Tuning a nanobody against a PilZ domain-containing protein

The starting design is a 112-residue nanobody that sits across a helix and a neighbouring loop of its target, a PilZ domain-containing protein from Piscirickettsiaceae. Every structure and outcome here is computed, and none is measured.

Target: MQNQPEQRKFDRIATERPISIQRNQTSIQGKMLDLSENGIGILSPEPVTTGEKVSVDFNLPLLNRASIQLEGIIIHVTSVRQQYLIGLQFTNLPTHMQAMIAEFIRYHHRLD

Starting binder: EVQLVESGGGLVQAGGSLRLSCVASGITLEDSLMAWYRQPPGNERDWVATILGEHPVYADSVKGRFTVSRDNAKNTLYLQMNSLEPEDTATYYCWDNNAKIWGQGTLVTVSS

Here is the predicted structure of the unmutated complex.
């Protein structure tokens, strides 16, 4: 029997929105597939390396023009038909951003 | 020069009210994710409230007692604090997530 993660900490939502992966002086334009309080699933047209530290930029529906920039580390990469399924785990997430992500997840669930 | 300046702190009796202001210069607060934090004496900064557009989120410890708001015409963020308790004693800081800056803080002391 596998242990389940704590539901309160790891609520996630499926979403399809643009996300930019920033590294050094380049960026990758990908698609966010899911979002949780601890990380993001991303579909990327270009490869990244497990263990790589990156910044990501994306918009939330409650933010008209403001983008969200968060830092994270790539924890897994899976190749699928010339694309890459990426797991990103947040690092150094400030409490105000943690609260905002949690609120967005709750808002999204209410739209069910 | 980009600055955030908090004001409105002071000494107040338990059960009292104060309104804090955070005036921005060199940046526009409209469309920014803004937050209030507080640092009790000898402790780490704790998150208090966040506002994004017109959508506020509060820490459990202040929910129902504190109200965050923004006046875009005055480029000012407010924190209305009601039903103050001695545990609310702290230096209060505002944070602008776009500019990644803190204010200098304003001290609130709540006496028994």
């Amino acid at each position: 029997m596998q242990n389940q993660p704590e539901q309160r900490k790891f609520d996630r939502i499926a979403t399809e929105r643009p996300i930019s992966i920033q590294r050094n002086q380049t960026s990758i334009q990908g698609k966010m597939l899911d979002l949780s309080e601890n990380g993001i699933g991303i579909l990327s047209p270009e490869p990244v390396t497990t263990g790589e530290k990156v910044s990501v930029d994306f918009n939330l529906p409650l933010l008209n023009r403001a983008s969200i920039q968060l830092e994270g580390i790539i924890i897994h990469v899976t190749s699928v038909r010339q694309q890459y399924l990426i797991g990103l785990q947040f690092t150094n997430l400030p409490t105000h951003m943690q609260a905002m992500i949690a609120e967005f997840i709750r808002y999204h669930h209410r739209l069910d | 020069e980009v600055q955030l300046v908090e004001s409105g702190g002071g000494l107040v009796q338990a059960g009292g009210s104060l309104r804090l202001s955070c005036v921005a210069s060199g940046i526009t607060l409209e469309d920014s994710l803004m937050a209030w934090y507080r640092q009790p004496p000898g402790n780490e900064r704790d998150w208090v409230a966040t506002i994004l557009g017109e959508h506020p989120v509060y820490a459990d410890s202040v929910k129902g007692r504190f109200t965050v708001s923004r006046d875009n015409a005055k480029n000012t963020l407010y924190l209305q604090m009601n039903s103050l308790e001695p545990e609310d004693t702290a230096t209060y800081y505002c944070w602008d997530n776009n500019a990644k800056i803190w204010g200098q803080g304003t001290l609130v002391t709540v006496s028994s």

Numbering runs sequentially along each chain, not by an antibody scheme, and swaps are always in the binder. Target H96, on the helix, is the hub: binder Y37, W95 and N97 hydrogen-bond to it, while L33, A35 and W47 surround it. Binder L33 and L52 together cover nonpolar target L62, L63, M97 and M100. Binder D31 forms a salt bridge with target R65, and binder H55 hydrogen-bonds to target E103. Each design is compared with the reference, the best so far, which is initially this one.

1. Q: What comes of swapping L to F at position 33, L to V at position 52 and N to R at position 97? A: Predicted binding is greatly reduced. No reliable pose emerges, so contacts cannot show whether the cause lies with the nonpolar swaps or the arginine near target H96.

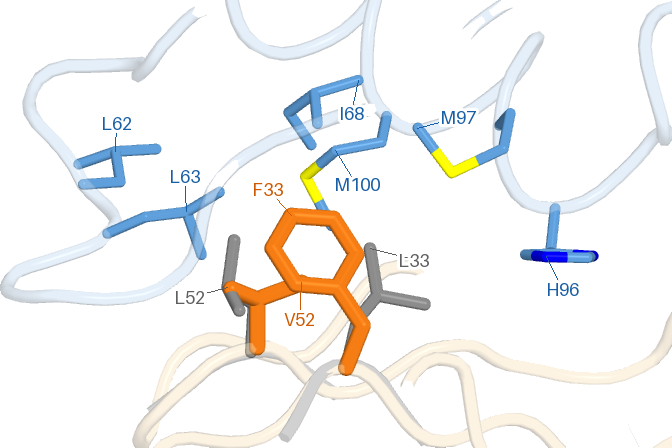
The swaps at 33 and 52, overlaid on the reference pose, with old side chains gray, new ones orange and target residues, including L62, L63 and M100, blue. Each close-up shows one of several predicted models, with close polar atoms joined by dashes; some don't hold up in repeat predictions, and the text doesn't count them.

2. Q: What about L to K at position 52 with N to M at position 97? A: The design is predicted to bind far worse. Its placement is uncertain, but lysine may suit the nonpolar patch poorly, and methionine is a poor hydrogen-bond partner for target H96.

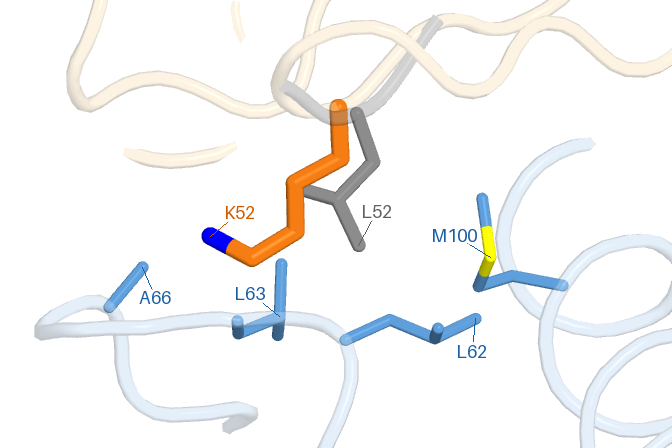
L to K at position 52, overlaid on the reference pose beside target L62, L63 and M100.

3. Q: How do L to Y at position 52 and H to E at position 55 fare? A: Predicted binding is much weaker. Without a dependable pose, crowding by tyrosine and repulsion between glutamate and target E103 remain guesses.

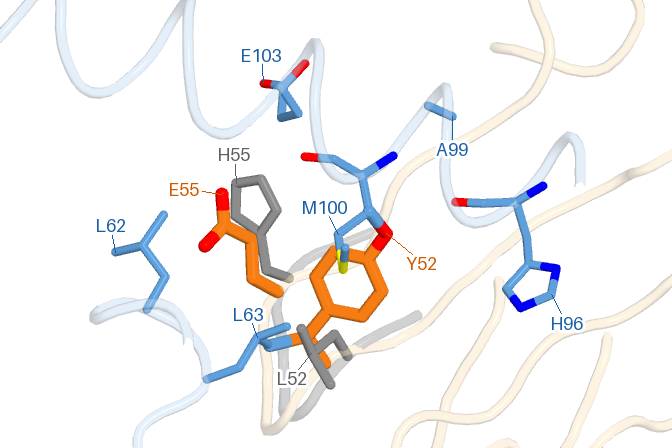
The swaps at 52 and 55, with target L62, L63, M100 and E103.

4. Q: What follows from L to F at position 33 and T to V at position 50? A: The pair is predicted to be strongly deleterious. Binder L33 rests against target H96, M97 and M100, and binder T50 grazes the same helix, but their replacements cannot be placed reliably.

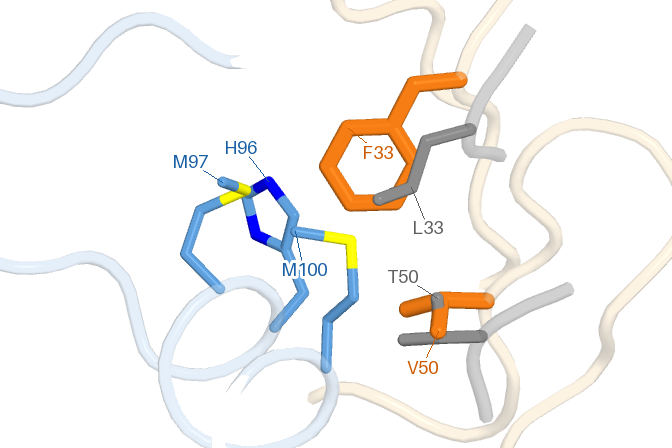
The swaps at 33 and 50, with target H96, M97 and M100.

5. Q: What does N to E at position 97 do alone? A: Predicted binding is improved, and this design becomes the reference. Glutamate keeps the hydrogen bond to target H96 and adds contact with target M97, plausibly through its longer reach.

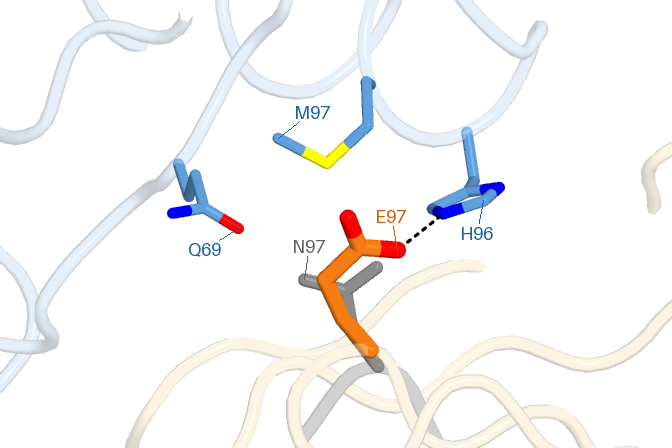
N to E at position 97, with target Q69, H96 and M97.

6. Q: What about L to F at position 33, L to D at position 52 and G to Y at position 53? A: Predicted binding is weaker. Binder D52 hydrogen-bonds to the backbone of target N64, and binder Y53 meets target R65. However, position 52 loses target L60 and M100, and position 33 loses target M97. The lost nonpolar contact may outweigh the gains.

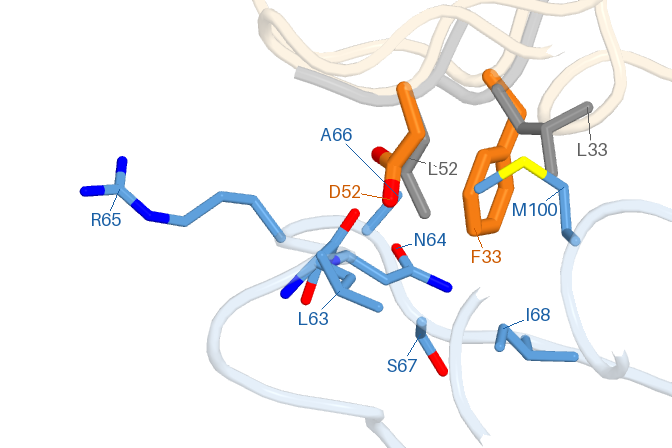
The swaps at 52 and 33, with target L63, N64 and M100.

7. Q: How does H to P at position 55 fare? A: It is predicted to be deleterious. Histidine touches and hydrogen-bonds to target E103, whereas proline makes no lasting contact, so the likely cost is an interaction lost without replacement.

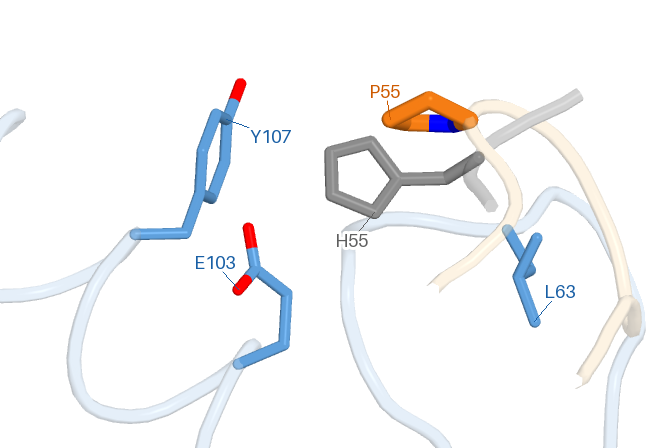
H to P at position 55, with target L63, E103 and Y107.

8. Q: And K to M at position 100? A: Predicted binding is reduced. Neither side chain holds steadily to the target, so contacts do not explain this result.

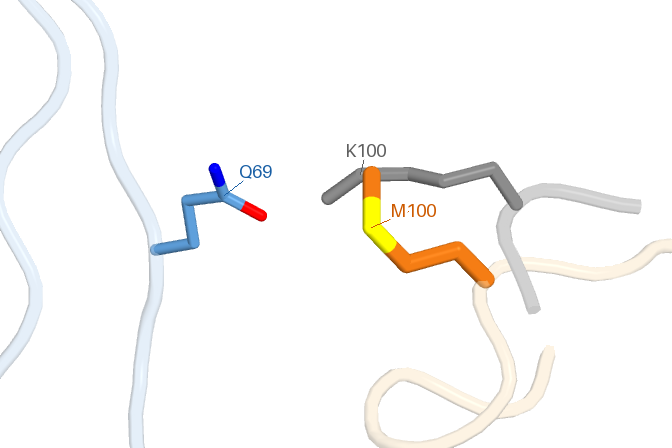
K to M at position 100, with target Q69.

9. Q: What comes of L to M at position 33, G to W at position 53 and W to T at position 95? A: The design is predicted to bind far more weakly. It has no trustworthy pose. Removing binder W95, a partner of target H96, is one possible cause, but no swap is isolated.

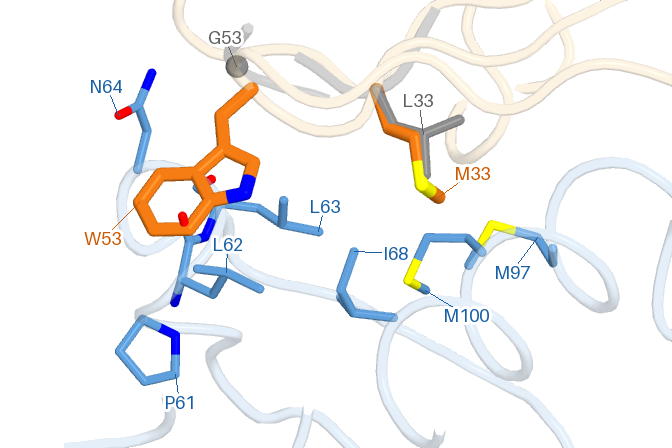
The swaps at 33 and 53, overlaid on the reference pose beside target L62, L63, M97 and M100.

10. Q: What follows from H to L at position 55 and P to E at position 56? A: The design is predicted to bind more tightly, and both swaps join E97 in the reference. Binder L55 trades the hydrogen bond to target E103 for contact with target L62, F104 and Y107, while binder E56 only brushes target E103. Unlike proline, leucine seems to offer nonpolar contact in compensation, though neither swap is tested alone.

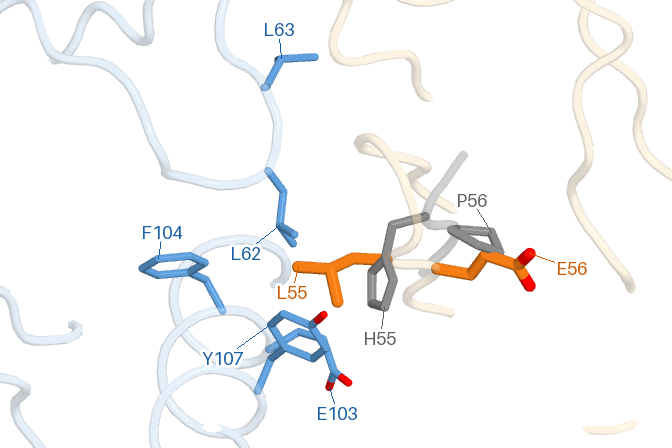
The swaps at 55 and 56, with target L62, E103, F104 and Y107.

11. Q: How do L to F at position 33 and W to Q at position 95 fare? A: Predicted binding is sharply reduced. Position 33 loses target M97, and position 95 lets go of target H96. Binder A35 and Y37 also lose contacts with that histidine, suggesting that its whole enclosure loosens.

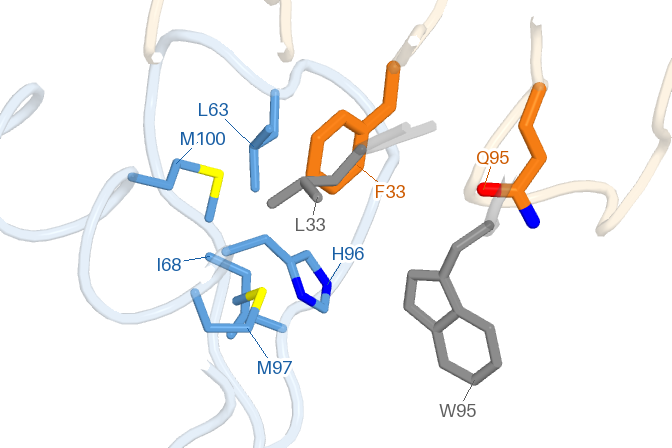
The swaps at 33 and 95, with target H96, M97 and M100.

12. Q: What about D to W at position 31, L to V at position 55 and N to Q at position 98? A: Together they are predicted to be highly deleterious. The salt bridge to target R65 disappears, and the shorter valine meets target M100 and E103 instead of L62, F104 and Y107. Either loss could matter, while position 98 stays marginal.

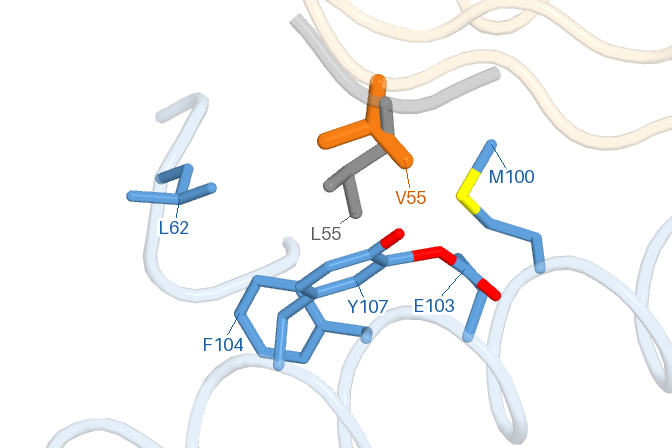
L to V at position 55, with target L62, M100, E103, F104 and Y107.

13. Q: What do E to D at position 30, S to T at position 32 and L to K at position 52 do? A: Predicted binding is far weaker. Positions 30 and 32 have no stable target partner before or after. Binder K52 keeps target L63 but loses target M100, and binder L55 loses target F104 and Y107. As in design 2, a charge may disturb this nonpolar patch.

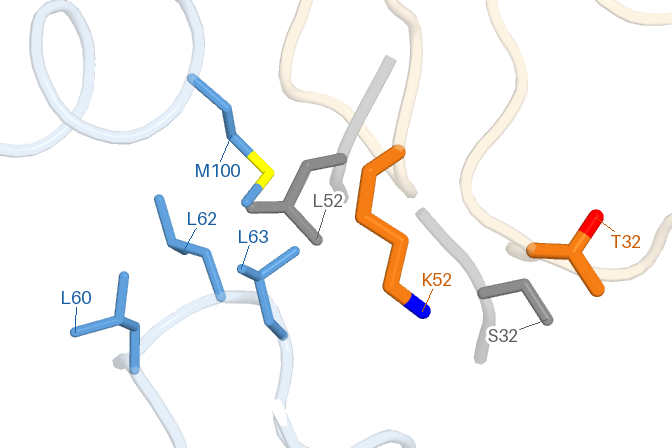
The swaps at 52 and 32, with target L62, L63 and M100.

14. Q: And L to F at position 33, G to Q at position 53 and N to Y at position 98? A: The design is predicted to bind worse. Binder F33 adds target I68 and H96, binder Q53 reaches target L63, and binder Y98 hydrogen-bonds to the backbone of target S67. Binder L55 does lose target F104, but contacts explain the outcome poorly.

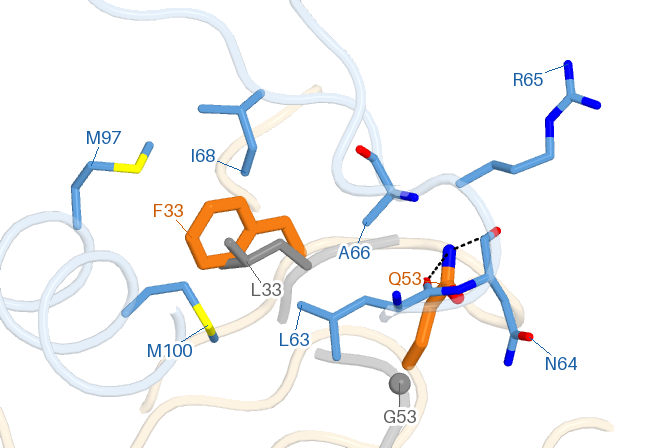
The swaps at 33 and 53, with target L63, I68, M97 and M100.

15. Q: What comes of A to V at position 35, L to I at position 52 and G to H at position 53? A: Predicted binding is reduced. Binder H53 gains target L63, and position 52 exchanges target M100 for A66. Binder V35 still touches target H96, but binder W95 loses that histidine and binder Y37 loses the bond to its backbone. Valine's extra bulk may displace these neighbours.

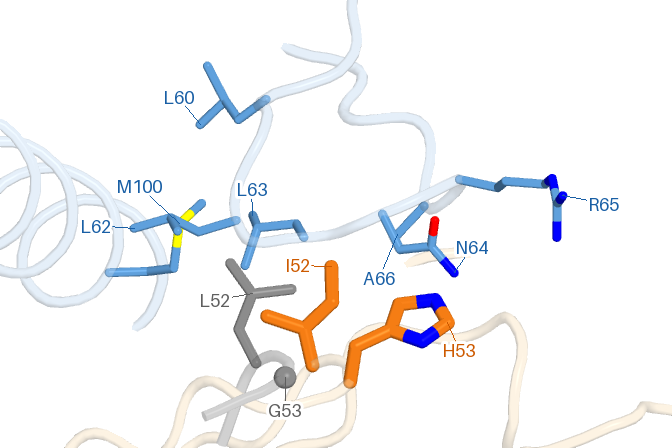
The swaps at 52 and 53, with target L63, A66 and M100.

16. Q: What does K to D at position 100 do? A: Predicted binding is much weaker. Lysine only skims target Q69, and the variant cannot be placed reliably. Together with design 8, this hints that positive charge helps here, though contacts do not show how.

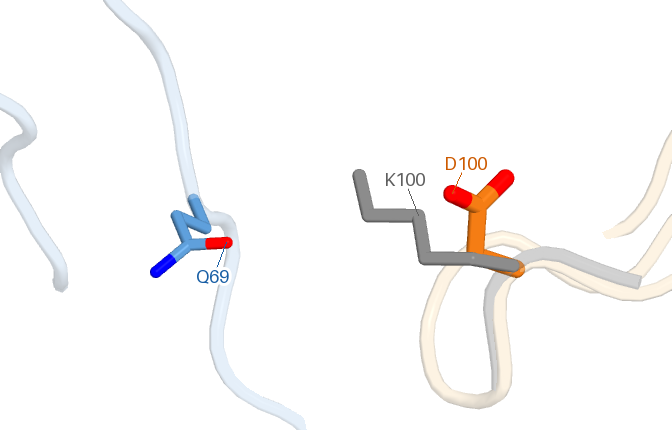
K to D at position 100, overlaid on the reference pose beside target Q69.

17. Q: How do E to K at position 30, I to P at position 51 and G to R at position 53 fare? A: Predicted binding is stronger, and all three swaps are kept. Binder R53 hydrogen-bonds to the backbone of target P61 and L62 and lies along L63 and N64. Binder K30 gains a backbone hydrogen bond with target N64, despite the like charge of nearby target R65, while binder P51 has no lasting contact. Binder D31 adds a backbone bond to target A66, and binder L33 gains target L63 and H96. A closer fit to the loop may outweigh the losses: binder Y37 gives up its bond to the backbone of target H96, and binder L55 leaves target F104 and Y107.

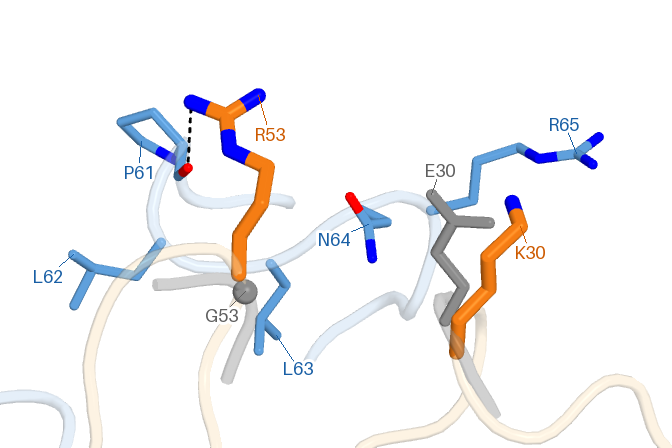
The swaps at 53 and 30, with target P61, L62, L63, N64 and R65.

Design 17 is the best overall, carrying K30, P51, R53, L55, E56 and E97. It is predicted to bind far better than the start, with a confidently modelled interface.

Final binder: EVQLVESGGGLVQAGGSLRLSCVASGITLKDSLMAWYRQPPGNERDWVATPLRELEVYADSVKGRFTVSRDNAKNTLYLQMNSLEPEDTATYYCWDENAKIWGQGTLVTVSS

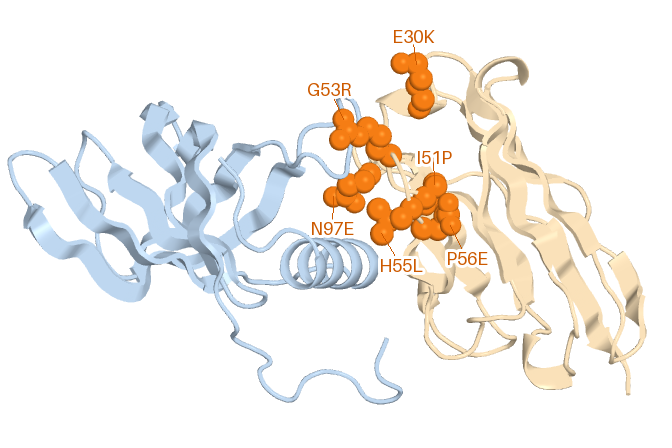
The whole final complex, with the target pale blue, the binder pale orange and side chains that differ from the start as orange spheres.

What does this target want from a binder? The predictions favor enclosing target H96 with a small residue at binder position 35, aromatic Y37 and W47, and a hydrogen-bonding glutamate at 97, the only gain traced to a single swap. They favor leucines at 33 and 52 over the target's leucines and methionines, and aspartate at 31 opposite target R65. Backbone hydrogen bonds to the target loop from binder K30 and R53, and leucine at 55, are favored as parts of combined swaps.

The predictions argue against proline at 55 and against methionine or aspartate in place of binder K100. Every design that replaces binder L33, L52 or W95 is also predicted to bind worse, although those swaps always come with others, and W95 is not among the final design's main contacts.